Biochemist: The target is a Knr4/Smi1-like domain-containing protein from Alphaproteobacteria: MVENINDALELYAEREAKFSSFGAAVLKRRDRFLDGLDDVVNLLGLPESYARCAREIRMEGVALGYFDLCPGDTQDLCRSLLRLNGDGRNPVLPVNLLSVAAFDADIVAVTKGSPHHATGTVYFVDVTTSSKPQISAIADNFVDFLVLAGALDQAVLEDYDEPETMVGALALRLGCEGYAEKWKLIARMAV

The starting minibinder is: RIEKLRRRGVAAEENILEYAKENPEITPEAVEYRLEVLREVVASALENLGKYIALEDEAHGRS

Predicted starting complex, target first:
Amino acid sequence: MVENINDALELYAEREAKFSSFGAAVLKRRDRFLDGLDDVVNLLGLPESYARCAREIRMEGVALGYFDLCPGDTQDLCRSLLRLNGDGRNPVLPVNLLSVAAFDADIVAVTKGSPHHATGTVYFVDVTTSSKPQISAIADNFVDFLVLAGALDQAVLEDYDEPETMVGALALRLGCEGYAEKWKLIARMAV
Amino acid sequence: RIEKLRRRGVAAEENILEYAKENPEITPEAVEYRLEVLREVVASALENLGKYIALEDEAHGRS
Repeated sequence: MVENINDALELYAEREAKFSSFGAAVLKRRDRFLDGLDDVVNLLGLPESYARCAREIRMEGVALGYFDLCPGDTQDLCRSLLRLNGDGRNPVLPVNLLSVAAFDADIVAVTKGSPHHATGTVYFVDVTTSSKPQISAIADNFVDFLVLAGALDQAVLEDYDEPETMVGALALRLGCEGYAEKWKLIARMAV
Repeated sequence: RIEKLRRRGVAAEENILEYAKENPEITPEAVEYRLEVLREVVASALENLGKYIALEDEAHGRS
């Protein structure tokens, strides 16, 4: 059972050993603290659910399935986050959501840290299907998102016959039927 | 896969432009900034995908 960042990292360490021959990007602990990250977290209002992961795990150059954890800049997470949310001007997102990752051209967003909103809820924002962005909650926190993205990554790399079934079942276990239905659609987009 | 990603990027750009027409409070400067960021996001996604394809081709091409 994955309940925190350590559980997610342990799961990925097991997968790294299995997938090292394919050269897939794998989650690794940072060797040292990322300079400037706390300033960006404070400036943007990033939730602690995301911030904790970003402090402990290297996001730069990491893709899980088609999820890019440092979109637009493969080497500089702070620049990526500032570009994605530049001066609070992201017209396709509600004001309470921050972009933190991408799935192709679609947006992975998190709820800002606020006493009036569930902190750290992860959303998928579909900007490719129609002109009106479609926003769906997909995980209660960023650790659950990373586990689910990693499961999708495994299904893609192992060429599963029905990747949506495996990922959907995990999303149901970690969350609810709504998450499971969206992750099945996401898995279909990945393949 | 590269072509699918490219097509989704184009679709997202077109959708942002149409969304802006429907929401006139969005300034032209905000639209242009968002399009620039989107292109950067697609470019990094293509870079990551290229790495996976190259490694997969090498592994299969040696069998």

Structural biologist: Every structure and outcome here is computed, with no experimental confirmation.

Biochemist: Binder I16 grazes target V92, and binder A30 grazes target R89. What is the expected affinity change for I16F with A30E?

Structural biologist: An increase, so this becomes the template. F16 rests on target V92 and E30 on P91. The larger side chains probably cover this nonpolar loop patch better, though either could be responsible.

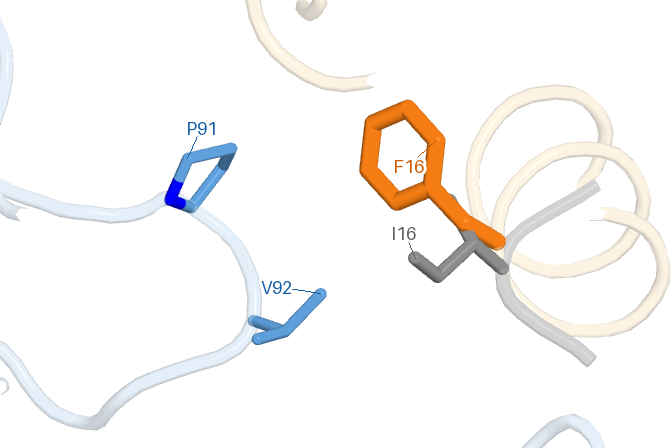
I16F beside target P91 and V92, with the old side chain gray, the new one orange and target residues blue. In every panel, a dashed line is a polar contact in that particular model; the text goes by what most predictions agree on, which may be fewer bonds.

Biochemist: G9 and A12 lie lightly against target A105, while N15 hydrogen-bonds to the backbone of target V127, T128, S130 and S131. Do G9R, A12P and N15S do anything to binding?

Structural biologist: Yes, they greatly weaken predicted binding, leaving no reliable pose. Proline may disrupt the first helix, arginine may crowd it, and serine may fall short of asparagine's partners.

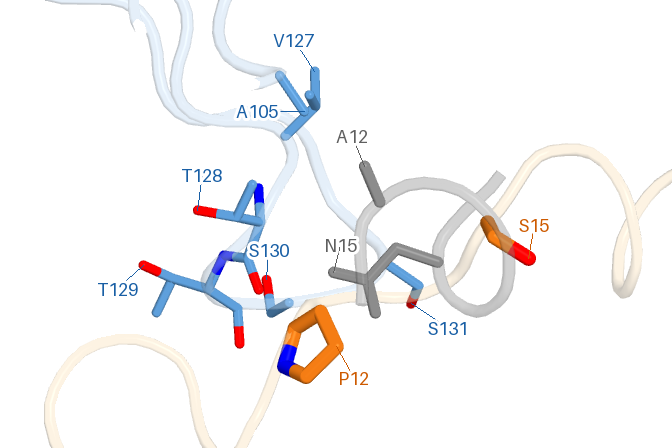
N15S and A12P laid onto the earlier pose, near target A105 and V127 to S131.

Biochemist: R8 forms salt bridges with target D104 and D106, and V37 sits against target R83 and L84. Does R8V with V37I outperform the template?

Structural biologist: No, they are predicted to perform alike, so the template stays. V8 touches only target T128, and I37 keeps R83. New packing by binder V42 and A45 may offset the lost salt bridges.

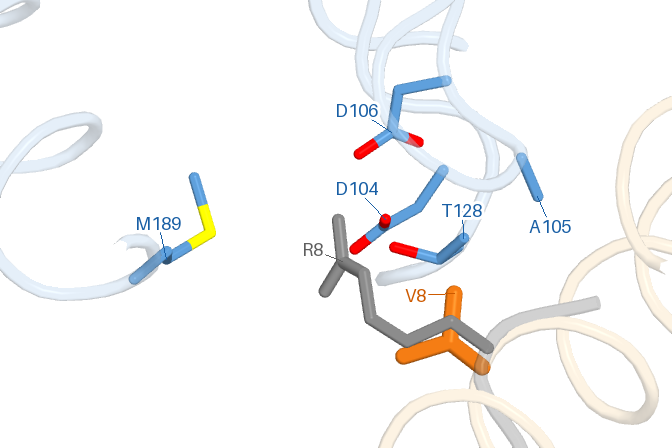
R8V near target D104, D106 and T128.

Biochemist: In the second helix, E40 pairs with target R83 and N48 hydrogen-bonds to target D68. Determine whether binding rises after E40P and N48S.

Structural biologist: No, predicted binding falls sharply. Both interactions vanish, with P40 only brushing target P71 and S48 brushing A63. A mid-helix proline probably strains the backbone too.

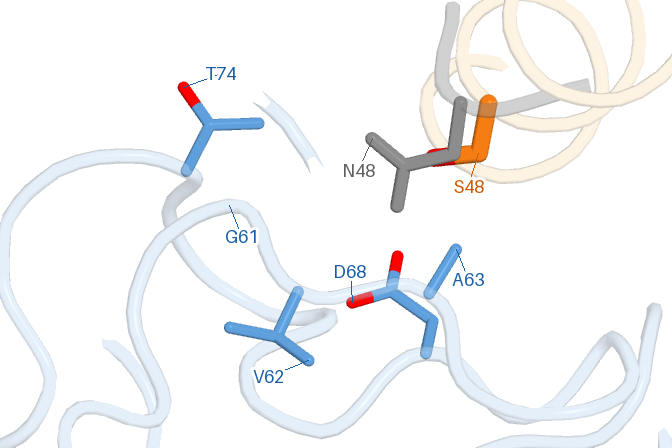
N48S near target A63 and D68.

Biochemist: L55, in the third helix, touches target A24, while terminal S63 has no lasting contact. What change is expected from L55P with S63I?

Structural biologist: An increase in predicted affinity, and both swaps carry forward. Neither new residue holds on to the target, so the contacts don't explain the gain.

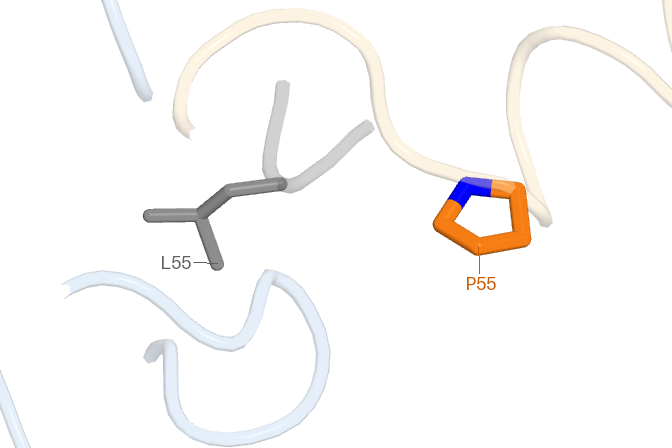
L55P with the old binder laid onto the new pose, and no target residue close enough to draw.

Biochemist: K4 hydrogen-bonds to the backbone of target M189 and V191, and L5 leans on target D104. Do K4R and L5T affect binding at all?

Structural biologist: Not really, they are neutral in the prediction and aren't kept. R4 preserves those bonds and T5 adds one to D104. Either long, basic side chain seems to suit the target's C-terminal backbone.

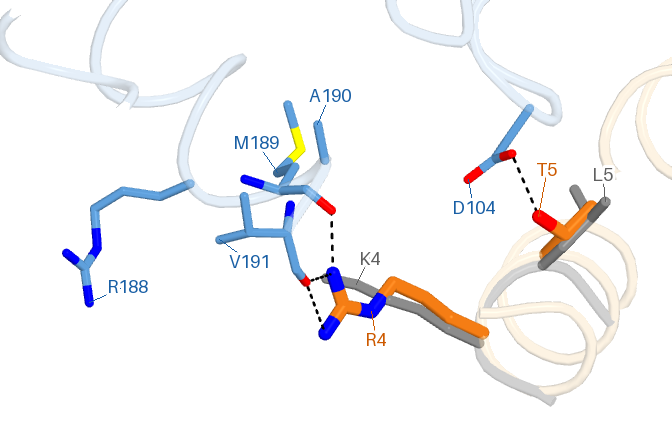
K4R and L5T near target D104, M189 and V191.

Biochemist: A12 skims target A105, V127 and T128. Y19 hydrogen-bonds to target P91's backbone and lies against V92 and P133. Does A12L with Y19L beat the template?

Structural biologist: No, it is predicted to underperform badly, with no dependable pose. Leucine may be too large at 12, and at 19 it lacks tyrosine's ring and hydroxyl.

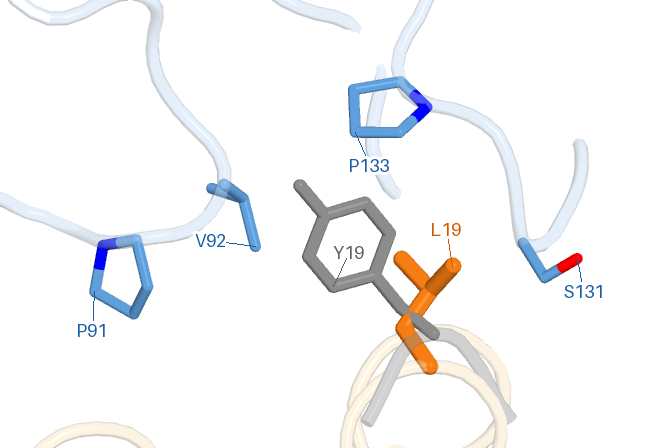
Y19L laid onto the earlier pose, near target P91, V92 and P133.

Biochemist: R1 engages target Y66, D104 and A190, while R34 hydrogen-bonds to the backbone of target L84 and R89. Does binding rise after R1M and R34Y?

Structural biologist: No, modelled binding drops steeply. M1 keeps only Y66, and Y34 sits against target R89 and N90. Binder Y19 loses its bond to P91, and E36 its salt bridge to R83, suggesting a wider disturbance.

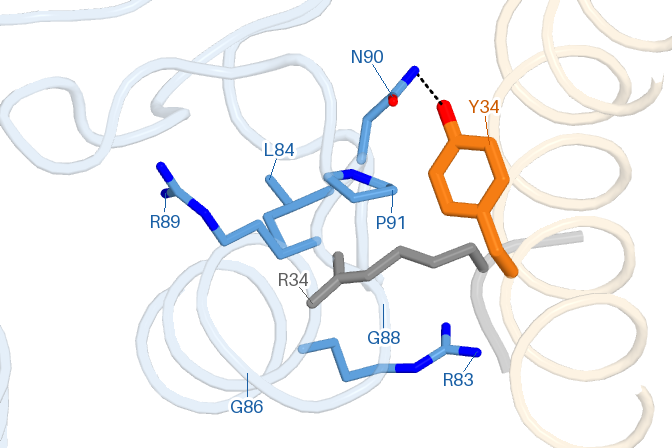
R34Y near target L84, R89, N90 and P91.

Biochemist: L5 touches target D104, E47 touches T74, and K51 bonds to A63's backbone and pairs with D153. What is the expected affinity change for L5A, E47R and K51V?

Structural biologist: An increase, making this the template. Yet A5 barely reaches target D104, R47 only skims G72 and D73, and V51 has no steady partner. Binder R1 and V42 gain packing on target A190 and A105, so the helices may seat better, but no single swap can be credited.

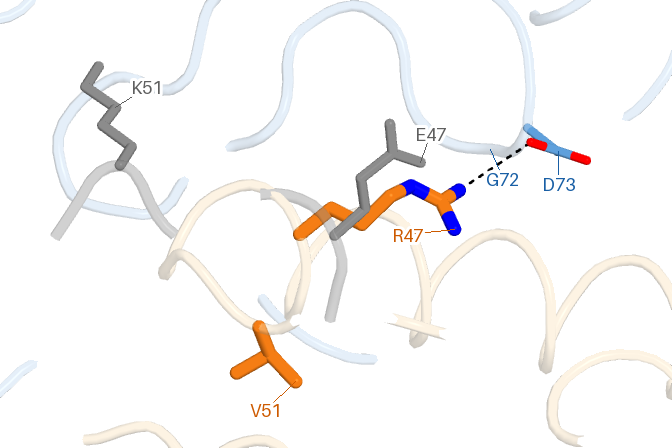
K51V and E47R near target G72 and D73, with the old binder laid onto the new pose.

Biochemist: R6 has no stable contact, and R34 meets target L84, N90 and P91. Do R6K and R34Q do anything to binding?

Structural biologist: Not really, the prediction is about level, and the template stands. K6 stays free, while Q34 hydrogen-bonds to N90 and still covers P91. Position 34 apparently needs no positive charge.

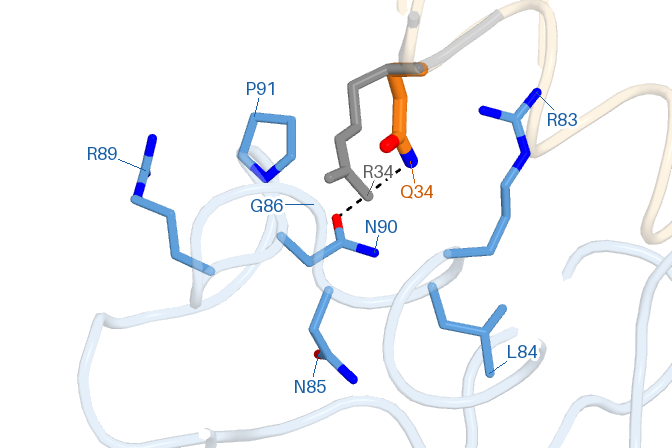
R34Q near target L84, N90 and P91.

Biochemist: R1 contacts target Y66, D104 and A190, and A45 sits just by target D68 and D104. Does R1L with A45S outperform the template?

Structural biologist: No, it is predicted to underperform. L1 retains only Y66. S45 gains a hydrogen bond to D104, which perhaps cannot replace arginine's salt bridge and backbone bond.

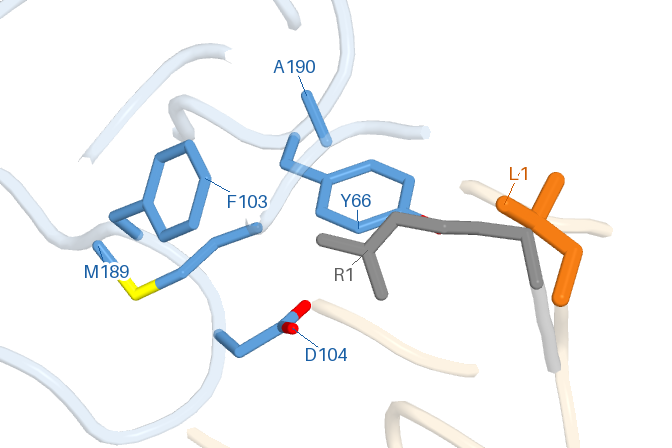
R1L near target Y66, D104 and A190.

Biochemist: On this template, R1 still pairs with target D104 and R34 bonds to target L84's backbone. Determine whether binding rises with R1M and R34Y here.

Structural biologist: No, it falls far in the prediction. M1 holds only target Y66, and Y34 lies along G88, R89 and P91. Binder Y19 again loses its hydrogen bond. Since glutamine is tolerated at 34, the lost R1 charge or tyrosine's bulk seems the likelier cause.

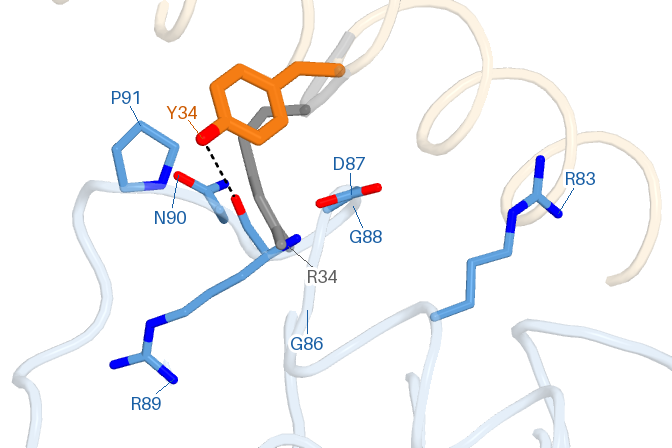
R34Y near target G88, R89 and P91.

Biochemist: K4 bonds to the backbone of target R188, M189 and V191, R8 pairs with D104 and D106, and V42 touches A105. What change is expected from K4M, R8H and V42L?

Structural biologist: A large decrease in predicted affinity. M4 loses its hydrogen bonds, H8 bonds to D104 without salt bridges, and L42 leaves the target. Given the earlier tolerance of R8V, I suspect 4 or 42.

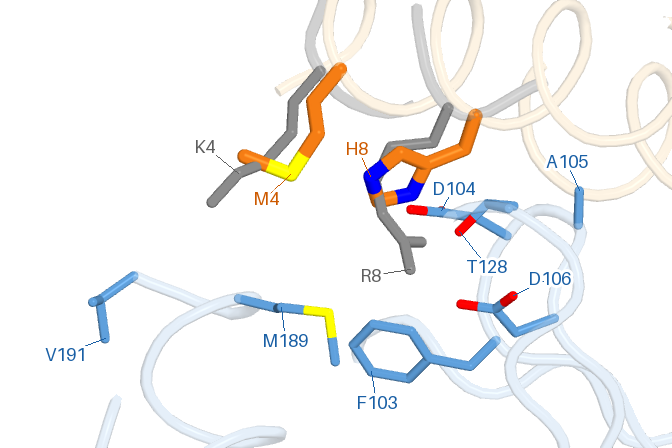
R8H and K4M near target D104, D106, M189 and V191.

Biochemist: A45 lightly touches target D68 and D104, and E58 has no regular partner. Do A45H and E58Y alter binding?

Structural biologist: Yes, they weaken modelled binding considerably. Y58 stays unengaged, while H45 meets target Y66 and hydrogen-bonds to D104. Added contacts don't explain a loss, though histidine may crowd the site.

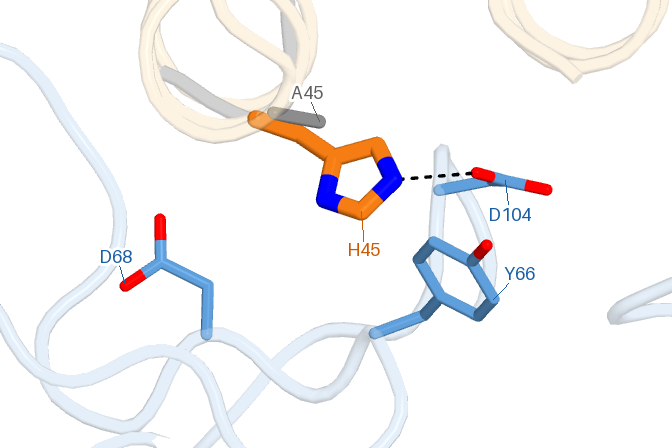
A45H near target Y66, D68 and D104.

Biochemist: K4 bonds to the target's C-terminal backbone, Y19 bonds to P91, and V42 rests on A105. Does the K4I, Y19W and V42Y variant outperform the template?

Structural biologist: No, it is predicted to do far worse. I4 merely grazes target V191, W19 touches P91 and V92 without the hydrogen bond, and Y42 loses contact. Greasy bulk seems a poor substitute for well-placed donors.

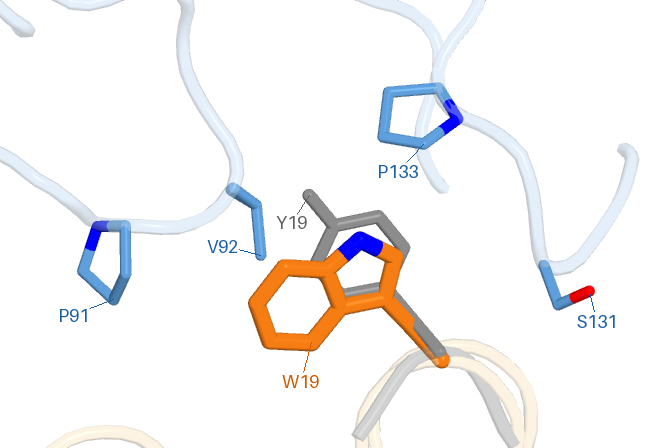
Y19W near target P91, V92 and P133.

Biochemist: R1 pairs with target D104, V37 lies on R83 and L84, and V41 on P71. Does binding rise after R1S, V37P and V41L?

Structural biologist: No, predicted binding plunges, and no trustworthy pose emerges. Proline probably distorts the second helix, although the lost arginine or the larger leucine could contribute.

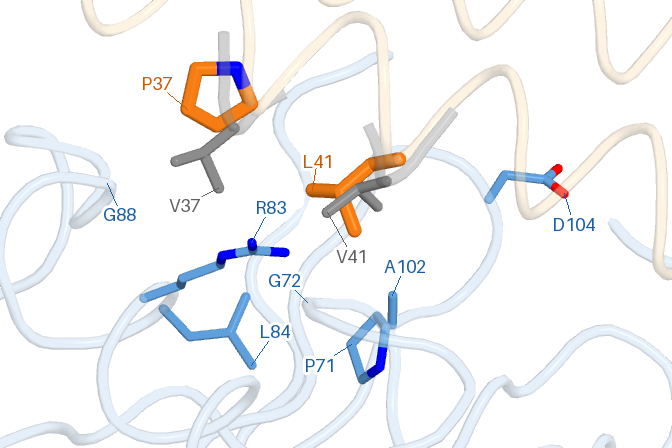
V41L and V37P near target P71, R83 and L84.

Biochemist: R8 pairs with target D104 and D106, and N15 bonds to the backbone of target V127, T128, S130 and S131. What affinity change is expected for R8K with N15L?

Structural biologist: A large predicted decrease. K8 keeps the salt bridges, whereas L15 touches the loop without hydrogen-bonding. That points to the missing asparagine amide, though N15L never appears alone.

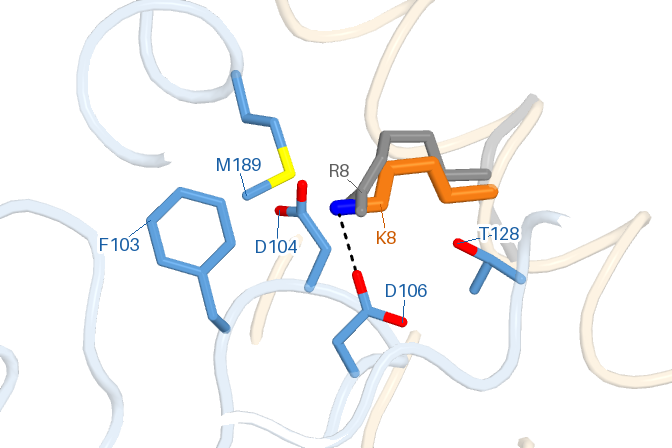
R8K near target D104, D106 and T128.

Biochemist: Which design is best overall?

Structural biologist: The template carrying L5A, I16F, A30E, E47R, K51V, L55P and S63I, with a confident interface and far better predicted binding than the start: RIEKARRRGVAAEENFLEYAKENPEITPEEVEYRLEVLREVVASALRNLGVYIAPEDEAHGRI

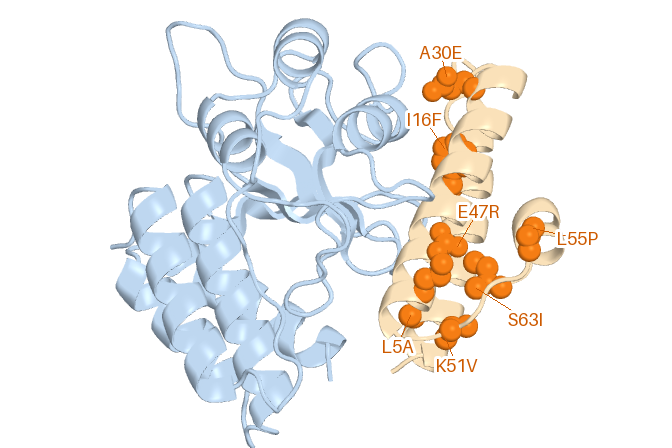
The final complex, with the target pale blue, the binder pale orange and side chains that differ from the start as orange spheres.

Biochemist: What does this target want from a binder?

Structural biologist: The predictions favor hydrogen-bond donors aimed at its backbone: binder R1 at target A190, with a salt bridge to D104, lysine or arginine at 4 for the C-terminus, N15 for the V127 to S131 loop, and Y19 for P91. Binder F16 covers target V92, and R8 pairs with D104 and D106 but appears more replaceable.

Along the second helix, they favor acidic E36 and E40 facing target R83, polar S44 and N48 facing D68, arginine or glutamine at 34, and compact nonpolar residues at 37, 41 and 42. They disfavor prolines within the first two helices, bulk at 12, 42 or 45, and nonpolar replacements for the donors at 1, 4, 15 and 19. Because the swaps come in groups, each single-position preference remains an inference.